# Minibinder mutations against a Bacillaceae DUF1871 family protein

The target is a DUF1871 family protein from Bacillaceae.

Target sequence: MKRLALPIVTKHINQWDPEYLLELGAPDDEYEYEIKQIVKAVLESKDEIEVAEAIQDTFRRAFDREYDYEECHTIAAKIWKELYE

Starting binder: QTVNEIVQELVAEALANGEDAKSPAVRERVKALFRERMAAAGLLDGYSEAELQFKVDTAFKQHERRKERELRELLQ

Computed backbone of the complex, before any changes:
Amino acid sequence: MKRLALPIVTKHINQWDPEYLLELGAPDDEYEYEIKQIVKAVLESKDEIEVAEAIQDTFRRAFDREYDYEECHTIAAKIWKELYE
Amino acid sequence: QTVNEIVQELVAEALANGEDAKSPAVRERVKALFRERMAAAGLLDGYSEAELQFKVDTAFKQHERRKERELRELLQ
Repeated sequence: MKRLALPIVTKHINQWDPEYLLELGAPDDEYEYEIKQIVKAVLESKDEIEVAEAIQDTFRRAFDREYDYEECHTIAAKIWKELYE
Repeated sequence: QTVNEIVQELVAEALANGEDAKSPAVRERVKALFRERMAAAGLLDGYSEAELQFKVDTAFKQHERRKERELRELLQ
């Protein structure tokens, strides 16, 4: 299960690209630090709400700005569904 | 050469010359060069000044994050 979480989280975070870094041309591993934190949170969370909060918190800490909860929840729901449903 | 490649190249060049990524003066000069290169390439139409500013700021952010990652790897 842990091996599957990394590629699933990577895909959805990179597709989301909320800082436009990948669009600008950054390599595919640009968000790997944030992704690793989110993978840990996904494996420890009870539901997608906790994952959404973890995404929100991880990115707030990394980029020092607020992220919309509904936007983070949309990403969290995709990750949760692909990993656990 | 794409818009994003132009801004990336200009930011990388400024940083390679030792310029301060956080300096407003550096960012304004890079933005002026970006606008000039965009115009020369016929790509400037359709981009607001805010979009040019955003791309410059984003490119500097990427390079700062790259430098931090490299430092973490060296300290391991």

Every structure and binding outcome described here comes from a prediction model, not from measurement.

## Step 1: F54Q, T58A and K67Q

For the binder in complex with the target, F54Q, T58A and K67Q together are predicted to enhance affinity, and the variant becomes the current lead.

All three sit in binder helix 3. Q54 rests against target Y20, as the phenylalanine does. T58 leans on target L24, whereas the smaller A58 only grazes E19, Y20, L21 and L24. Position 67 makes no lasting contact either way. Binder Q62 picks up target L24, while binder R69 loses its salt bridge to target D29. Smaller side chains may let the helix settle more comfortably, but this step cannot apportion the credit.

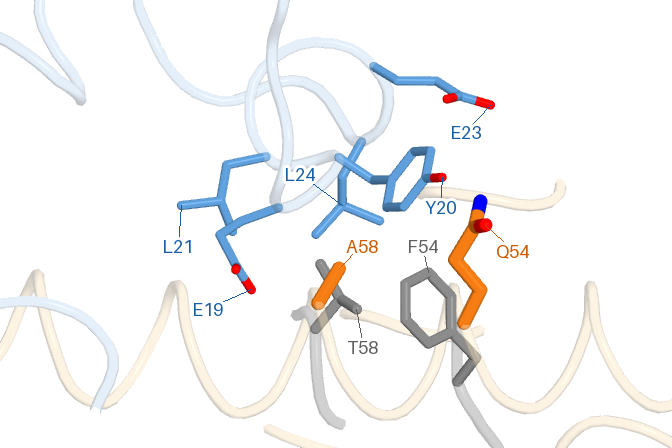
T58A and F54Q beside target E19, Y20, L21, E23 and L24, with old side chains in gray, new ones in orange and target residues in blue. In every panel, a dashed line is a polar contact in that particular model; the text counts only contacts that most of the models share.

## Step 2: A40E

Relative to the current lead, A40E seems to leave predicted complex formation unaffected, and it is not carried forward.

Neither alanine nor glutamate at this helix 2 position engages the target. Binder R69 loses its salt bridge to target E30 at no evident cost, which suggests that this pairing contributes little.

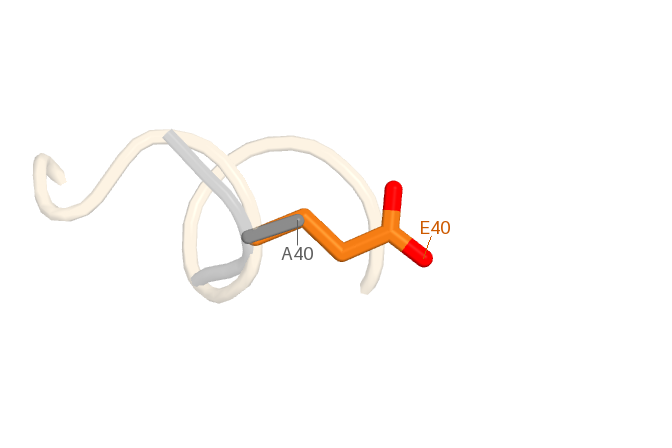
A40E, with no target residue close enough to be drawn.

## Step 3: Q54F

For the Q54F variant, the predicted strength of binding shrinks sharply, so Q54 stays.

The glutamine lies against target Y20, but with phenylalanine restored the binder can no longer be placed with confidence. This single reversal supports a real preference for glutamine in the current lead. Its flexible, polar side chain may suit a spot near the target's acidic E19 and E23, although the starting design shows that phenylalanine can reach Y20 in another background.

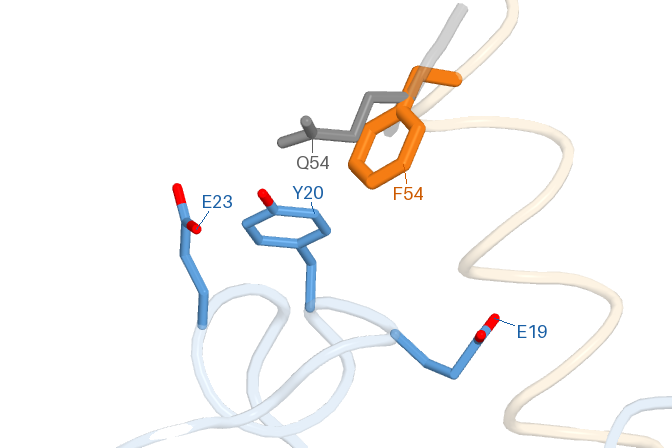
Q54F near target E19, Y20 and E23.

## Step 4: D45E, Q54F and A58I

Relative to the current lead, D45E, Q54F and A58I are expected to make a far poorer binder of the target, and all are dropped.

Binder D45 lies in a loop clear of the target, while Q54 and A58 face the stretch around target Y20. The variant has no reliable bound arrangement. Branched isoleucine could crowd the space alanine occupies, but Q54F alone is enough for a loss this large, so the other two mutations cannot be judged.

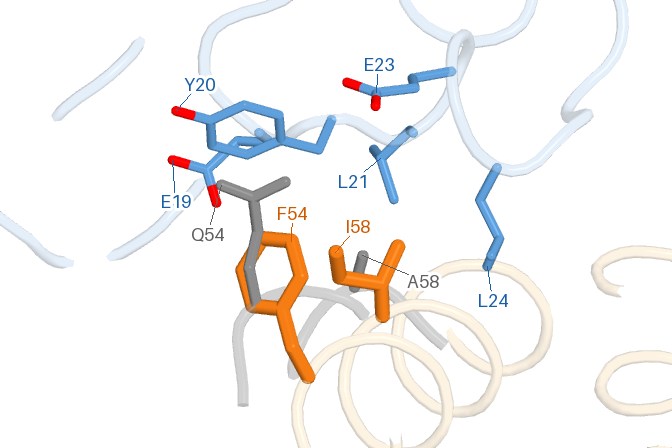
A58I and Q54F near target E19, Y20, L21, E23 and L24.

## Step 5: Q8R and Q54R

With Q8R and Q54R, the direction of predicted binding is downward, and the current lead stands.

In helix 1, R8 preserves the glutamine's contact with target L24 and adds a hydrogen bond to that residue's backbone. R54 still lies against target Y20. These contacts do not explain the decline. Neither arginine finds a salt bridge, so the added positive charge gains no direct partner on this acidic surface.

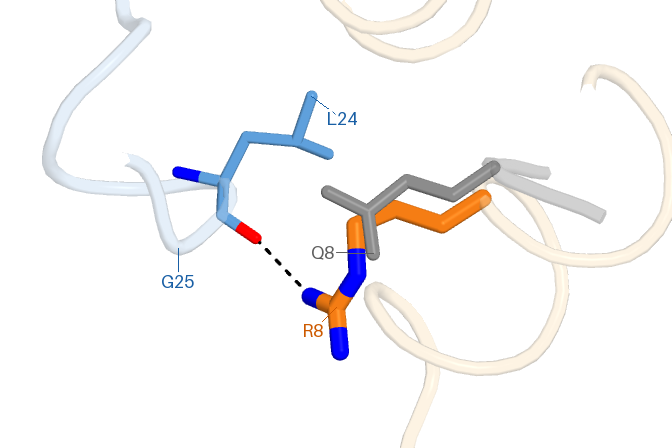
Q8R beside target L24 and G25.

## Step 6: K55V

The modelled effect of K55V on binding is strongly detrimental, and the lysine is retained.

Binder K55, in helix 3, only brushes target E23 and L24, yet the valine variant cannot be docked with confidence. Such light contact does not account for the loss. Lysine may offer useful charge near E23, or valine, a weaker helix former, may disturb the helix that carries most of the interface.

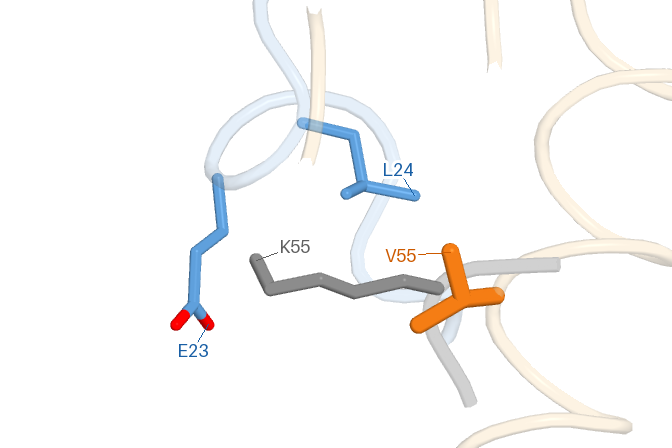
K55V near target E23 and L24.

## Step 7: N4F and R69Y

In the complex, N4F with R69Y is predicted to reduce affinity severely, and neither is adopted.

Binder N4, in helix 1, hydrogen-bonds to the backbone of target E23 and L24 and nestles against L24. Binder R69, in helix 3, forms a salt bridge with target E30. Phenylalanine cannot supply those hydrogen bonds, tyrosine lacks the charge, and no dependable complex emerges. Step 2 hints that N4 is the greater loss, but neither mutation is tested alone.

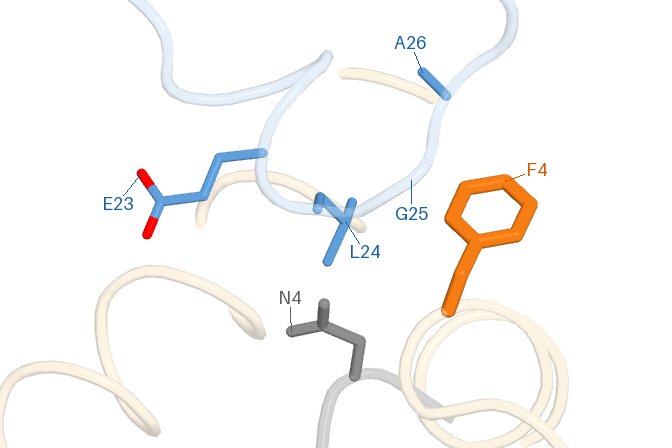
N4F near target E23, L24, G25 and A26.

## Step 8: Q54F and Q62M

Compared with the current lead, Q54F with Q62M seems to disfavor complex formation in the model, and the pair is set aside.

Here F54 does settle against target Y20. Further along helix 3, Q62 touches target L24 and A26, whereas M62 holds only A26. Binder R69 gains salt bridges to target D29 and E32, without making up the deficit. The decline is milder than with Q54F alone, so methionine cannot simply be blamed.

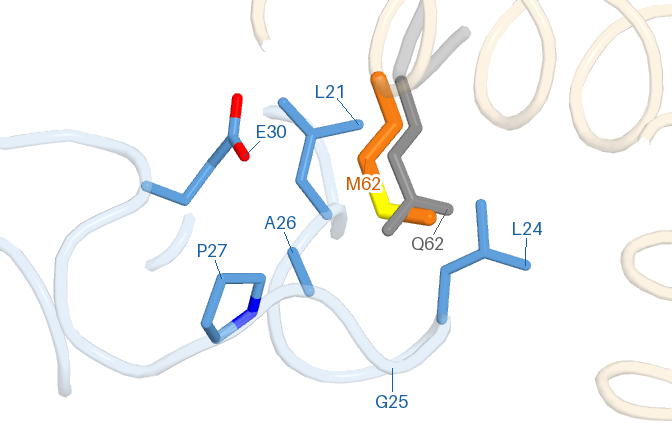
Q62M among target L21, L24, G25, A26, P27 and E30.

## Step 9: Q54F, K61R and Q62M

For the variant carrying Q54F, K61R and Q62M, computed binding strength falls, leaving the current lead in place.

F54 contacts target E19 and Y20, and M62 again keeps A26 but not L24. In helix 3, K61 lies against target L21; R61 instead pairs with E19 and touches F63. Binder Q8 also lets go of target L24. A new salt bridge apparently cannot offset the combined burden of F54 and thinner contact with the two leucines.

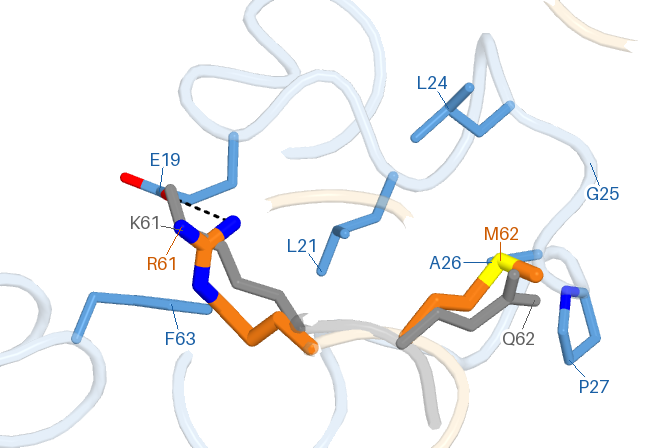
Q62M and K61R near target E19, L21, L24, G25, A26, P27 and F63.

## Step 10: T2D and V3P

T2D and V3P together make the design a better predicted binder of the target, and it takes over as the current lead.

Neither position holds on to the target before or after, so any explanation is indirect. Position 2 immediately precedes helix 1, where aspartate can cap the helix, and proline is well suited to a first turn. The pair may steady the segment that presents binder N4 and Q8.

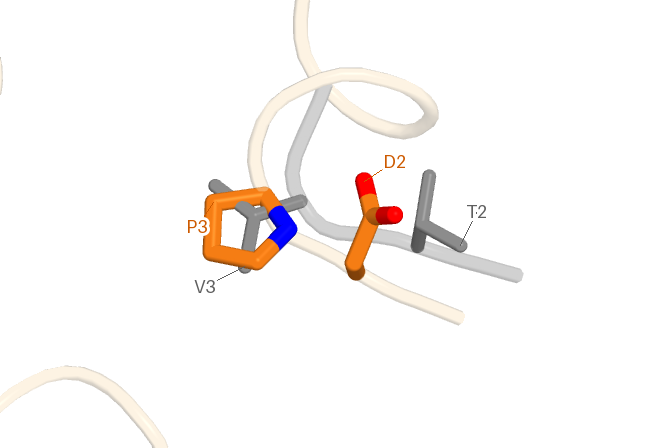
T2D and V3P, with no target residue close enough to be drawn.

## Step 11: K61I and Q62Y

With K61I and Q62Y, predicted binding moves upward, and both join the current lead.

I61 contacts target L21 and F63, as the lysine does in the preceding lead, but brings a wholly nonpolar side chain to this hydrophobic patch. Y62 retains the glutamine's contacts with target L24 and A26 and extends to E30. Binder A59 also comes to rest against target L24. Better burial of nonpolar surface is a plausible cause, though the two contributions are not separated.

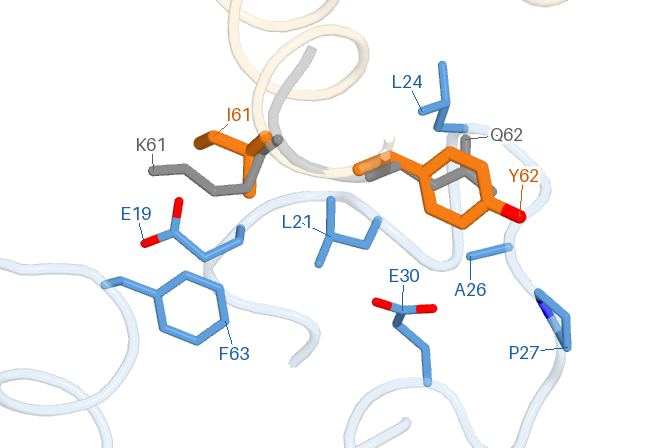
Q62Y and K61I among target E19, L21, L24, A26, P27, E30 and F63.

## Step 12: H63G

The predicted effect of H63G on binding is favorable, and the glycine is carried forward.

Binder position 63, in helix 3, makes no persistent target contact with either residue. Its neighbor Y62, however, now also reaches target P27. Glycine usually destabilizes a helix, but here the extra room or flexibility may help the tyrosine ring lie along the target's loop.

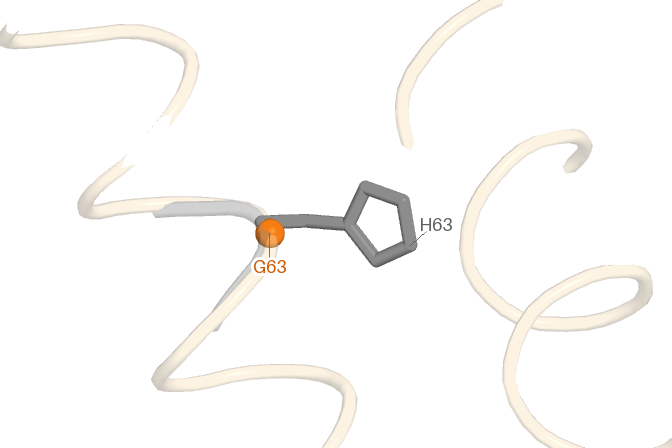
H63G, with no target residue close enough to be drawn.

## Step 13: N4Q and Y62R

N4Q with Y62R is computed to be a strongly affinity-reducing change, and the current lead is unchanged.

The longer Q4 still touches target L24 but loses asparagine's hydrogen bond to the E23 backbone. R62 keeps target L24 and A26 while giving up P27 and E30, and forms no salt bridge in return. Binder A59 also parts from target L24. Both helices lose contacts, so either mutation could be responsible.

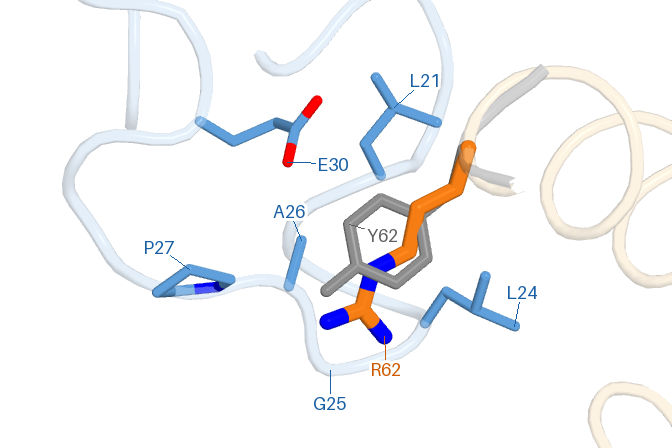
Y62R among target L21, L24, G25, A26, P27 and E30.

## Step 14: R65W

Against the current lead, R65W appears to disfavor predicted complex formation heavily, so the arginine remains.

From helix 3, R65 forms salt bridges with target E30 and E34, hydrogen-bonds to the E30 backbone and lies against target F63. Tryptophan offers a ring for the phenylalanine but no charge for the glutamates, and the variant's placement becomes uncertain. This single mutation points to R65 as an anchor.

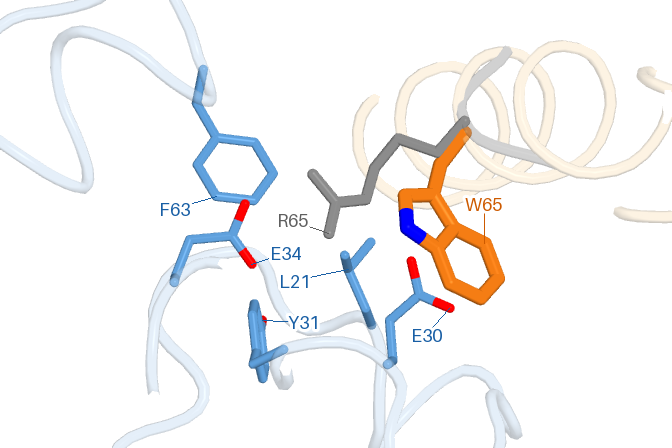
R65W laid onto the earlier design's pose, near target L21, E30, Y31, E34 and F63.

## Step 15: A58F and I61Y

For the A58F and I61Y variant, expected binding strength drops steeply, and both mutations are discarded.

In the current lead, A58 sits against target Y20, and I61 against L21 and F63. With aromatic rings at both positions, the model finds no convincing complex. Two bulky residues about a turn apart probably hold helix 3 off the target, though either might suffice.

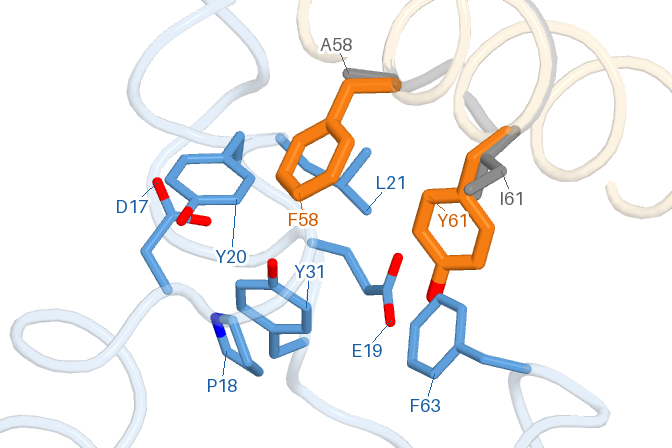
A58F and I61Y laid onto the earlier design's pose, near target D17, P18, E19, Y20, L21, Y31 and F63.

## Step 16: A58T

Relative to the current lead, A58T makes a poorer predicted binder, and alanine stays.

T58 keeps target Y20, adds L21 and L24, and hydrogen-bonds to the E19 backbone. Meanwhile binder I61 loses target L21. Even this modest, branched side chain may displace its neighbor from a more valuable contact. The result fits the idea that T58A helps in step 1.

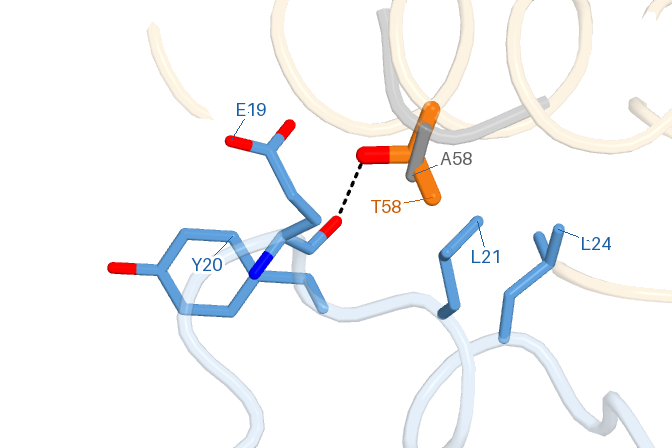
A58T beside target E19, Y20, L21 and L24.

## Step 17: V7I and I61D

With V7I and I61D, modelled binding heads sharply downward, and neither is kept.

In helix 1, valine and isoleucine at position 7 both merely skim target L24. D61 abandons target L21 and F63, sits near the like-charged E19 and forms a salt bridge involving the binder's own R65. Binder K55 gains a salt bridge to target E23, without rescuing the variant. Aspartate at a hydrophobic patch is the likelier cause, though it is not tested alone.

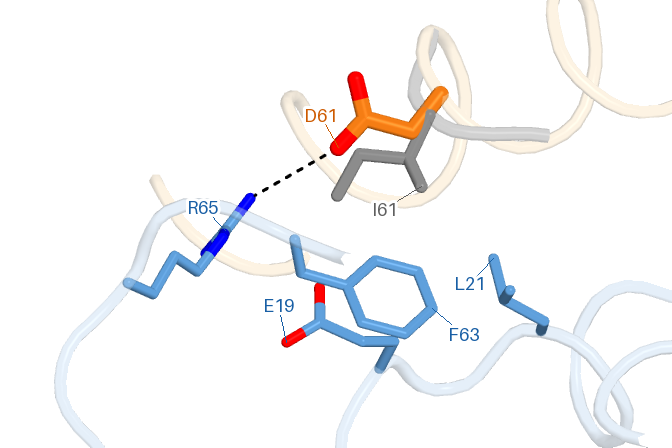
I61D with nearby residues including target E19, L21 and F63.

## The overall best design

The best design is the one reached in step 12, carrying T2D, V3P, F54Q, T58A, K61I, Q62Y, H63G and K67Q. It is predicted to bind far better than the starting binder, with a confidently modelled interface.

Its sequence: QDPNEIVQELVAEALANGEDAKSPAVRERVKALFRERMAAAGLLDGYSEAELQQKVDAAFIYGERRQERELRELLQ

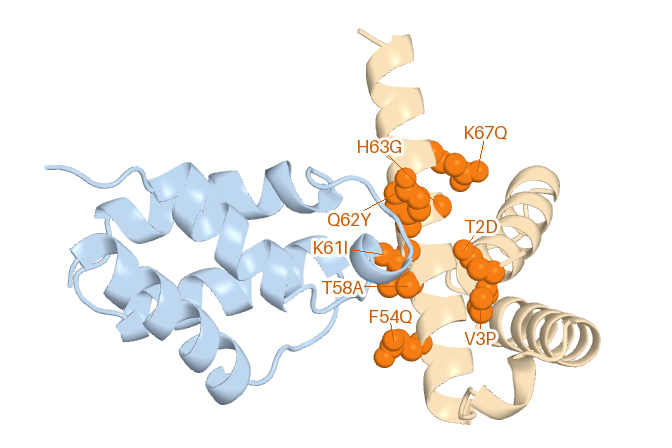
The whole final complex, with the target in pale blue, the binder in pale orange and side chains that differ from the start as orange spheres.

## What this target wants from a binder

The predictions favor a helix that covers the target's Y20, L21, L24 and F63 and answers the acidic residues beside them. On binder helix 3, that means glutamine at 54 and a small alanine at 58 against Y20, alanine at 59 against L24, and a compact hydrophobe such as isoleucine at 61 against L21 and F63. Tyrosine at 62 spans L24, A26, P27 and E30, apparently helped by glycine at 63. Arginine at 65 engages E30 and E34, and lysine at 55 is worth keeping despite its light contact. R69 also pairs with E30 but looks less important.

On helix 1, the best design uses N4 and Q8 to hydrogen-bond to the target backbone at E23 and L24, and the predictions favor aspartate and proline together at positions 2 and 3.

The clearest things to avoid are phenylalanine at 54, valine at 55, threonine at 58 and tryptophan at 65, each predicted to weaken binding on its own. Combined mutations also argue against bulk at 58, aromatic or acidic residues at 61, and replacing N4 or Y62. Extra hydrogen bonds and salt bridges do not by themselves improve predicted binding, particularly when contact with the target's leucines is lost.